Designing a minibinder for a PadR-family regulator

A tyrosine stands on a helix of the target, a PadR-family transcriptional regulator from Actinomycetes, offering a ring for packing and a hydroxyl for hydrogen bonding. Facing it is a three-helix binder of 71 residues. Every structure and outcome here is computed by prediction rather than measured.

Target: MSLRYAVLGLVAELDGASGYDLVRLFEMSLGNVWSATQSQIYAELGKLTDDGLIEVAAVGPRGRKEYAVTEPGRVQLHRWLAETTPKPIGRDEAMMRIFLLGRLGPEAAMRFLDEQAAALEAERADTIELEQSIPWGEDDFSFYGHLVLDYGKQFIAFRRDWYRRAREQVEAREKSRSAE

Starting binder: SPHDEEQVGFIIRMALAIGGTLEGAKKTLEKFLKEAEAEDLDNATEEQKASIEFDIKFTKKAIKIIEKLLQ

The two are predicted to dock like this:
Amino acid sequence: MSLRYAVLGLVAELDGASGYDLVRLFEMSLGNVWSATQSQIYAELGKLTDDGLIEVAAVGPRGRKEYAVTEPGRVQLHRWLAETTPKPIGRDEAMMRIFLLGRLGPEAAMRFLDEQAAALEAERADTIELEQSIPWGEDDFSFYGHLVLDYGKQFIAFRRDWYRRAREQVEAREKSRSAE
Amino acid sequence: SPHDEEQVGFIIRMALAIGGTLEGAKKTLEKFLKEAEAEDLDNATEEQKASIEFDIKFTKKAIKIIEKLLQ
């Protein structure tokens, strides 16, 4: 479960962060490659605290908490980074839906494919705008963060192009079937 | 106060980690301030409200410090 290590890593990077700080940094740094709600991030902070991997270093007004990584947390983060292999990409609901698109008929299938391509183009435009808004520095956090954003940007473009090509293939198949 | 100085220091360190330079940190903090001021507090918990108010206060202070350093 990589949300655990994403949150652990951000706490380790920014000792003293509040839960709100961590949500915003997550969205800005990892949000284009890893989906998590504010509620999920707060829940993970609770679990990491219960496991002794992070601790509440300060409590302010109205229960505002500041988090710090513990020594066990640092060790576990290092072990995960250095000694484990990333899990393969798992389930893809979009591809499962593609497998079943014939059940909608060809016109509805092409509309679905067009809608996915359009949504991905909008997402690509947003990602480019985000990239241009970040004043990338030369530190490791900026360097590796930019690598992750670039991966996301390229993956969005690849998926958009795939949907466009898939739509063309459905259309060509239908034209061939109609000519019979 | 010493606590206030620590909090402003944390916010500047965070902004430098993202922005890489004093100019980049300033732009990062301006973005954060705008976002925090735009938050919808109707559905926020008391902890979230406190964190937002804290960040607005100390982000403003951090921006002023960075502006002075850039002169």
């Amino acid at each position: 479960m990589s949300l655990r290590y994403a949150v652990l890593g951000l706490v380790a990077e920014l000792d003293g962060a509040s839960g709100y700080d961590l949500v915003r940094l997550f969205e800005m740094s990892l949000g284009n490659v890893w989906s998590a709600t504010q509620s999920q991030i707060y829940a993970e902070l609770g679990k990491l605290t219960d496991d002794g991997l992070i601790e509440v270093a300060a409590v302010g007004p109205r229960g505002r908490k500041e988090y710090a990584v513990t020594e066990p947390g640092r060790v576990q983060l290092h072990r995960w980074l250095a000694e484990t292999t990333p899990k393969p990409i798992g389930r893809d609901e979009a591809m499962m839906r593609i497998f079943l698109l014939g059940r909608l008929g060809p016109e509805a299938a092409m509309r679905f494919l067009d809608e996915q391509a359009a949504a991905l183009e909008a997402e690509r435009a947003d990602t480019i705008e985000l990239e241009q808004s970040i004043p990338w520095g030369e530190d490791d956090f900026s360097f590796y963060g930019h690598l992750v954003l670039d991966y996301g940007k390229q993956f969005i473009a690849f998926r958009r192009d795939w949907y466009r090509r898939a739509r063309e293939q459905v259309e060509a198949r239908e034209k061939s079937r109609s000519a019979e | 106060s010493p606590h206030d100085e620590e909090q402003v220091g944390f916010i500047i360190r965070m902004a430098l980690a993202i922005g890489g330079t004093l100019e980049g940190a300033k732009k990062t903090l301006e973005k954060f301030l705008k976002e925090a001021e735009a938050e919808d507090l109707d559905n926020a918990t008391e902890e979230q409200k406190a964190s937002i108010e804290f960040d607005i206060k100390f982000t403003k202070k951090a921006i002023k410090i960075i502006e002075k350093l850039l002169q």

Each mutant is made from the incumbent, the best binder so far.

Problem: What does D55E, in binder helix 3, do?

Solution: It ranks lower and is dropped. D55 rests against target Y20 and forms a salt bridge with target R24, but lies near the target's acidic D21. Glutamate may worsen that repulsion, though the mutant cannot be placed reliably.

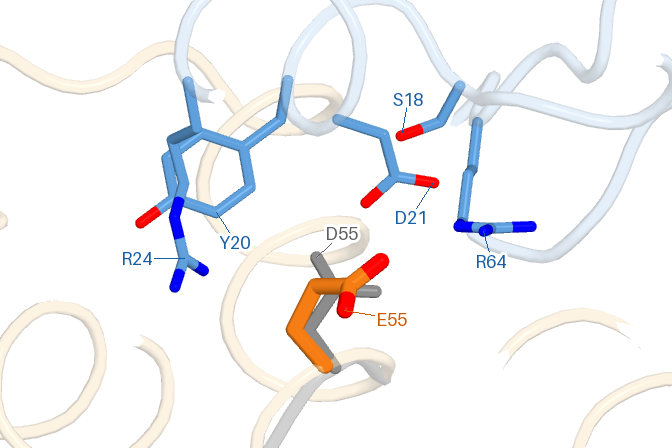
D55E is overlaid on the earlier pose, with the old side chain gray, the new one orange, and target residues including Y20, D21 and R24 blue. Each close-up shows one of several predicted models, with close polar atoms joined by dashes; the text goes by what most predictions agree on, which may be fewer bonds.

Problem: How do L16I in helix 1 and E46A in helix 3 fare?

Solution: The pair is predicted to diminish binding sharply. L16 only grazes target D139, whereas E46 forms a salt bridge with target R62. Alanine cannot keep that bridge, a plausible cost, but the pose is uncertain and neither mutation is isolated.

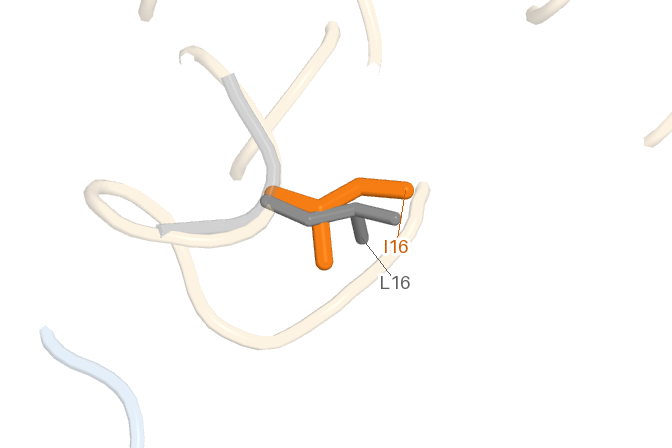
L16I is shown, with no target residue close enough to draw.

Problem: What follows from Q48M and S51D, both in helix 3?

Solution: This better predicted binder becomes the incumbent. M48 trades a hydrogen bond to target Q38 for packing and stays against target Y42. S51 simply leaned on target Y20 and R64; D51 hydrogen-bonds to the target's G19 and Y20 backbone and to its Y42, and forms a salt bridge with its R64. A carboxylate suits a helix start beside an arginine, although the credit may be shared. Binder E47 also gains a salt bridge to target K65.

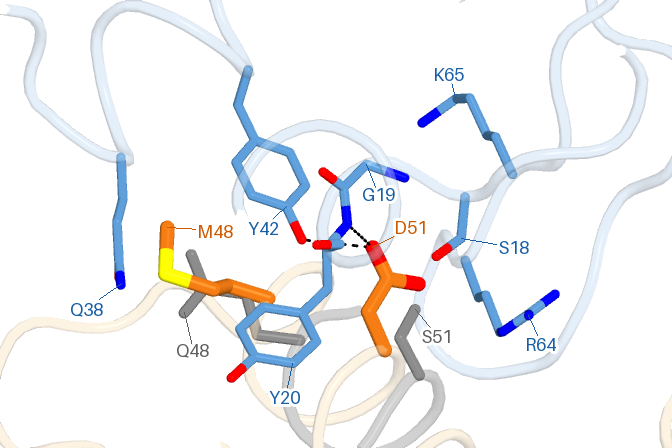
S51D and Q48M appear with target G19, Y20, Q38, Y42 and R64.

Problem: Does T28V in helix 2, with M48F, change the ranking?

Solution: Hardly, so the incumbent stays. V28 firms up a faint contact with target P135, and F48 reaches target Y20 as well as Q38 and Y42. Binder D51 loses its bond to target G19, perhaps offsetting the added packing.

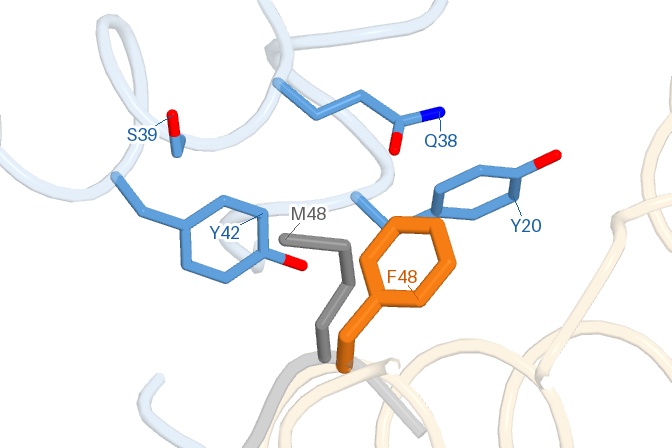
M48F is shown among target Y20, Q38, S39 and Y42.

Problem: What about K27I in helix 2?

Solution: It is predicted to stabilize the complex and is kept. The incumbent's K27 has no lasting partner, while I27 brushes target S133 and P135, and binder M14 gains contact with target L25. A nonpolar side chain probably suits the proline's surroundings better.

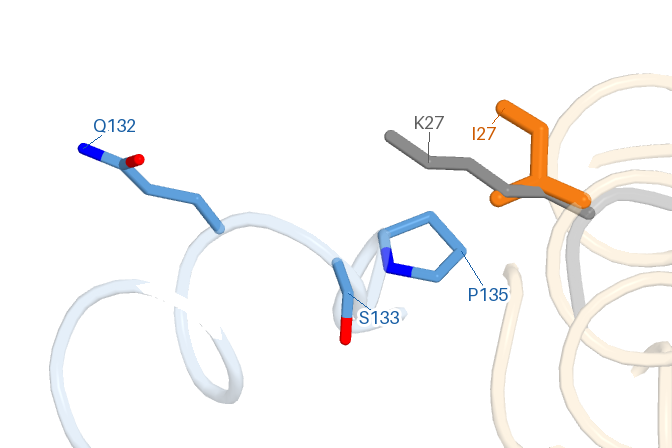
K27I appears beside target Q132, S133 and P135.

Problem: Where does a mutant with E39D in a loop, plus E46L and E53Q in helix 3, rank?

Solution: Far lower, and its placement is unreliable. E39 hydrogen-bonds to target Y20 and Q38, while E46 and E53 pair with target R62. Shortening the first acid and neutralizing the others may undermine both patches.

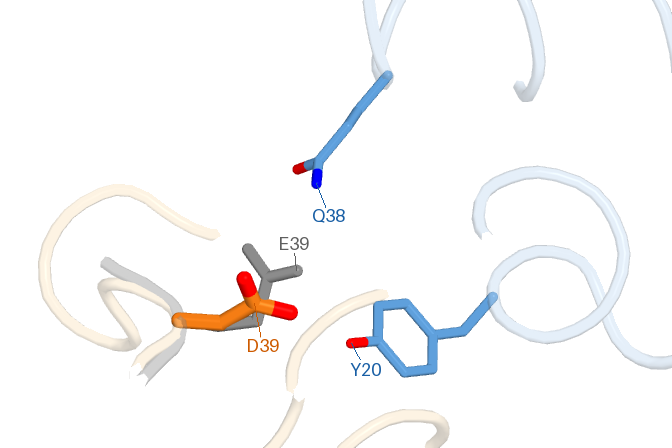
E39D is overlaid on the earlier pose near target Y20 and Q38.

Problem: What comes of F10V in helix 1, K31L in helix 2, and K49Q and D55S in helix 3?

Solution: Together they are predicted to boost binding, and all carry forward. V10 retains the phenylalanine's contacts with target L14, G16 and A17. L31 meets target S133 more lightly than lysine did and skims target M28. Q49 turns a glancing contact with target R62 into a hydrogen bond. S55 gives up the salt bridge but hydrogen-bonds to target D21 and R24. Relief of acid-to-acid repulsion may contribute, though it is not tested alone.

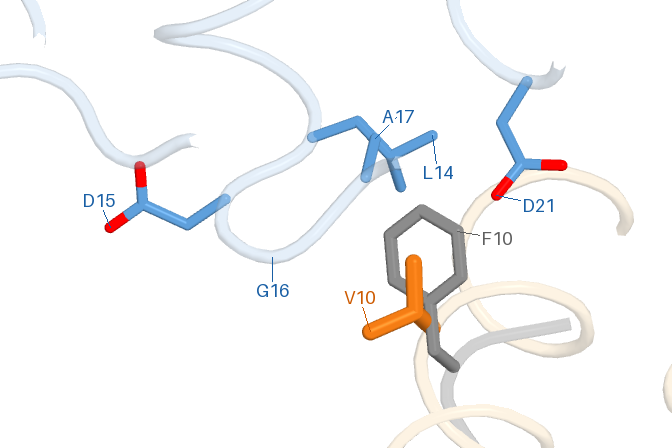
F10V is drawn with target L14, D15, G16 and A17.

Problem: How does the binder respond to I11E in helix 1, G24W in helix 2, and E47W and M48H in helix 3?

Solution: It becomes a much poorer predicted binder. E11 brings a negative charge near target D21, which isoleucine only brushed, and W47 forfeits the salt bridge to target K65. These costs may outweigh W24 settling against target P135 and H48 hydrogen-bonding to target Q38.

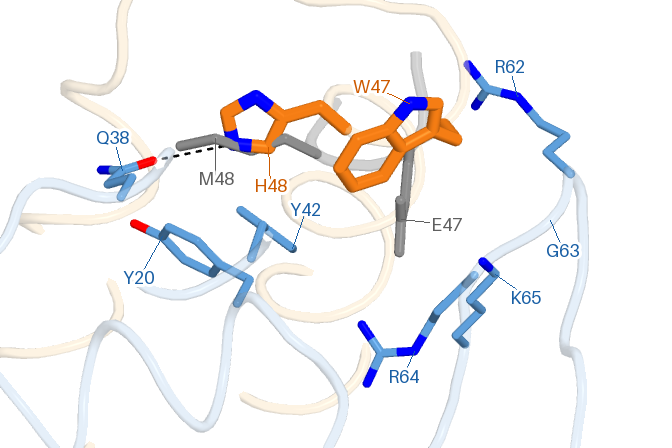
E47W and M48H appear with target Q38, Y42, G63 and K65.

Problem: What if the loop takes E39I while helix 3 takes E47L, Q49F and F54A?

Solution: The set is predicted to destabilize the complex greatly. I39 loses the hydrogen bonds to target Y20 and Q38, L47 the bridge to target K65, and F49 the bond to target R62. A54 no longer reaches target P61. Nonpolar replacements seem ill suited to this polar surface.

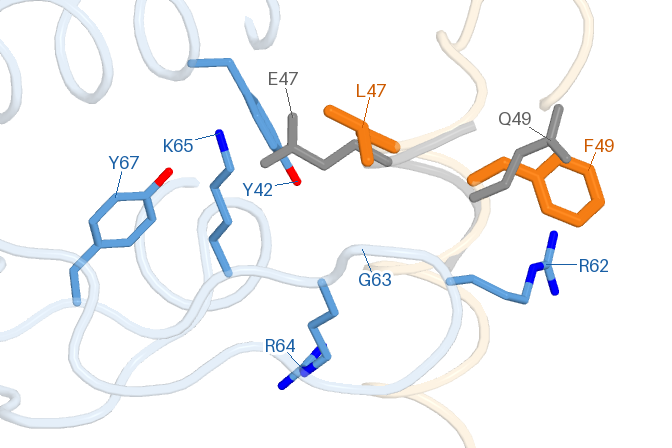
E47L and Q49F are shown with target Y42, R62, G63 and K65.

Problem: How do G24N, the loop mutation T45L, and I52V in helix 3 compare with the incumbent?

Solution: They rank far lower, with no dependable pose. In the incumbent, G24 grazes target P135, T45 has no steady partner, and I52 lies against target Y20. These contacts do not explain so large a fall.

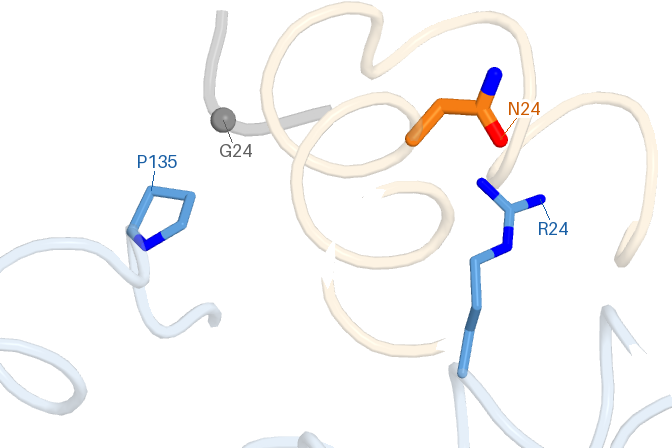
G24N is overlaid on the earlier pose with target R24 and P135.

Problem: What does I52V do alone?

Solution: The ranking is essentially unchanged, and I52 stays. Valine still rests against target Y20, so this shortening cannot by itself account for the previous result.

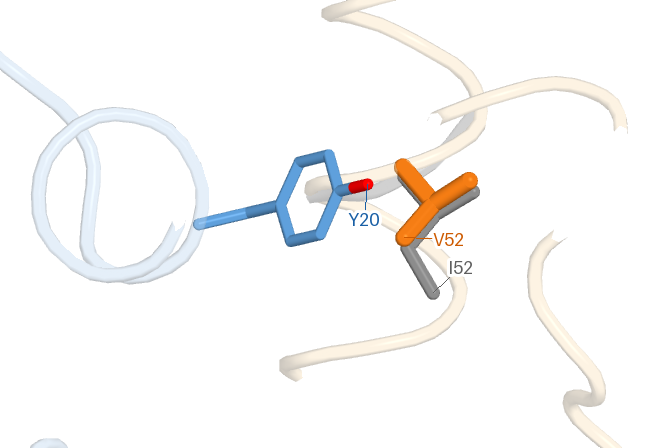
I52V is drawn beside target Y20.

Problem: What happens when I11K accompanies G24N and T45L?

Solution: The mutant ranks higher and takes over as incumbent. K11 turns a marginal contact with target D21 into a salt bridge, N24 sits more fully against target P135, and L45 remains unengaged. Charge pairing is an attractive explanation, consistent with the poor showing of the E11 mutant, but K11 is never tested alone.

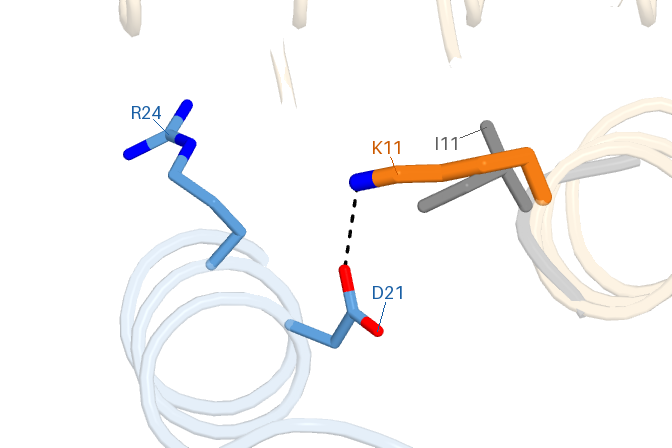
I11K appears with target D21 and R24.

Problem: What is the effect of A17Y in helix 1?

Solution: Predicted binding diminishes steeply. Alanine lightly contacts target E13, D139, F141 and S142; tyrosine makes none of these firmer and loses F141. Farther away, binder E46 loses its packing against target R62, and binder E47 its bridge to target K65, suggesting that the bulky ring shifts the binder.

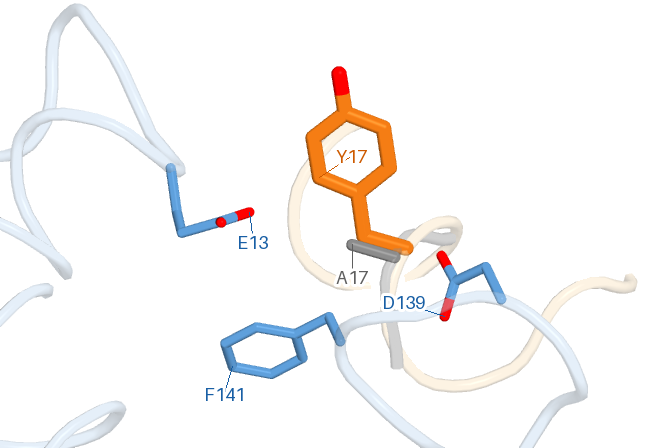
A17Y is shown near target E13, D139 and F141.

Problem: How does the more polar I52T fare?

Solution: It ranks about level and is not adopted. Threonine loosens the contact with target Y20, while binder E46 gains a salt bridge to target R62. Close packing at position 52 appears dispensable.

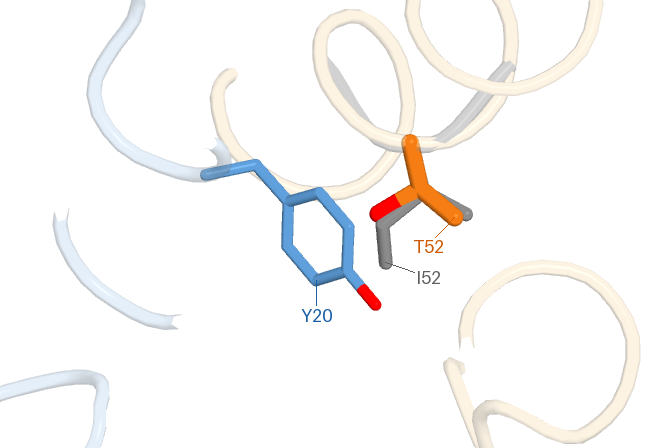
I52T appears next to target Y20.

Problem: What do Q7Y in helix 1 and D51L do together?

Solution: They are predicted to destabilize the complex severely, leaving its arrangement uncertain. Q7 hydrogen-bonds to the target's G16 backbone, R64 and E66, and D51 ties together target G19, Y20, Y42 and R64. Leucine cannot supply those polar bonds and tyrosine may not fit, so either could be responsible.

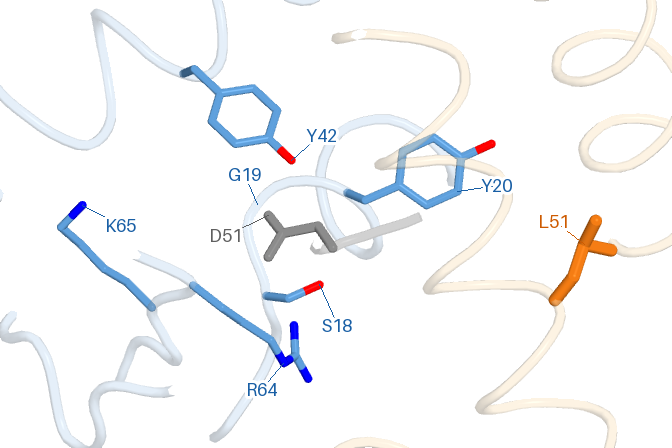
D51L is overlaid on the earlier pose among target G19, Y20, Y42 and R64.

Problem: Where does S55F rank?

Solution: Roughly even with the incumbent, which remains. Serine here contacts target Y20, and phenylalanine extends to target D21 and R24 too. Binder D51 loses its hold on target Y20, which may cancel the gain.

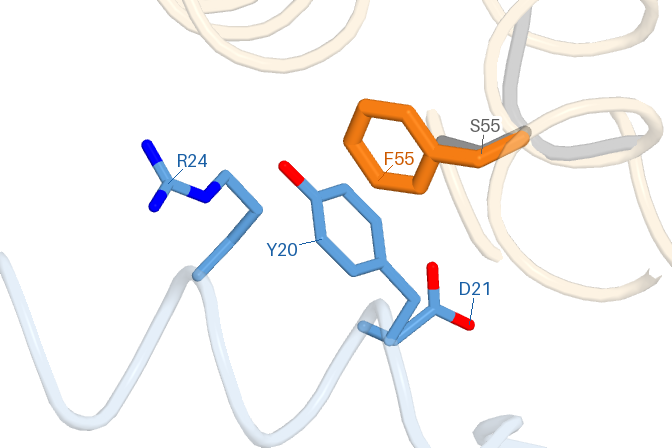
S55F is drawn with target Y20, D21 and R24.

Problem: What results from L16P and I18S in helix 1, with I27L and I52W?

Solution: This is a far poorer predicted binder. I18 nestles against target M28 and F141, with backbone hydrogen bonds to target G137 and S142; S18 merely skims the target's 135–137 loop. L27 loses target P135, while W52 keeps target Y20. P16 exchanges a faint contact with target D139 for others as faint, and may distort its helix. Lost hydrophobic packing is a likely contributor.

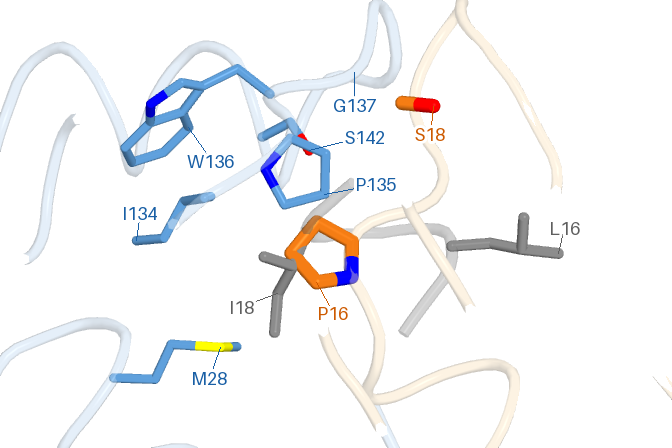
I18S and L16P appear with target M28, P135, W136, G137 and S142, the old binder overlaid on the new pose.

The best design carries F10V, I11K, G24N, K27I, K31L, T45L, Q48M, K49Q, S51D and D55S. It ranks far higher than the start, and its interface is predicted with confidence.

Final binder: SPHDEEQVGVKIRMALAIGGTLENAKITLELFLKEAEAEDLDNALEEMQADIEFSIKFTKKAIKIIEKLLQ

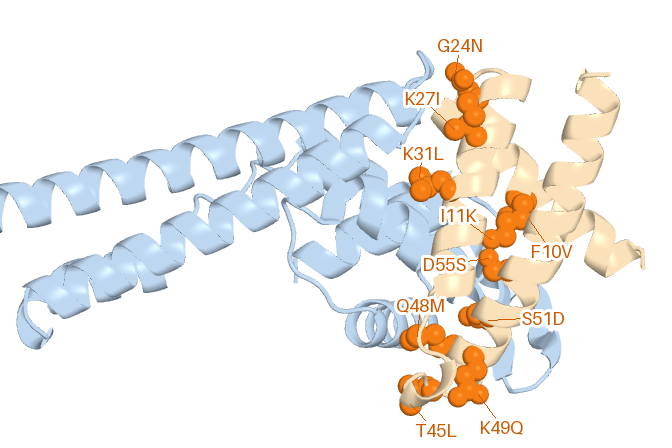
The final complex shows the target in pale blue and the binder in pale orange, with side chains that differ from the start as orange spheres.

What does this target want? Around its Y20, the predictions favor acids that accept hydrogen bonds: binder D51 at the start of the target helix, and binder E39 reaching target Y20 and Q38. They favor glutamates at binder 46, 47 and 53 facing the target's basic R62 and K65, lysine at 11 opposite target D21, and glutamine at 7 beside target E66. Nonpolar binder residues complete the interface: V10 and M14 at target L14, I18 at target M28 and F141, I27 at target P135, M48 at target Y42, and F54 at target P61. Only K27I improves the ranking as a lone mutation, so the other preferences are inferred from grouped changes and contacts.

Binder position 52 tolerates valine or threonine, and 55 accepts serine or phenylalanine. The predictions argue against acids near target D21, a bulky ring at binder 17, proline at 16 combined with serine at 18, and trading the binder's hydrogen bonds and salt bridges for hydrophobic bulk.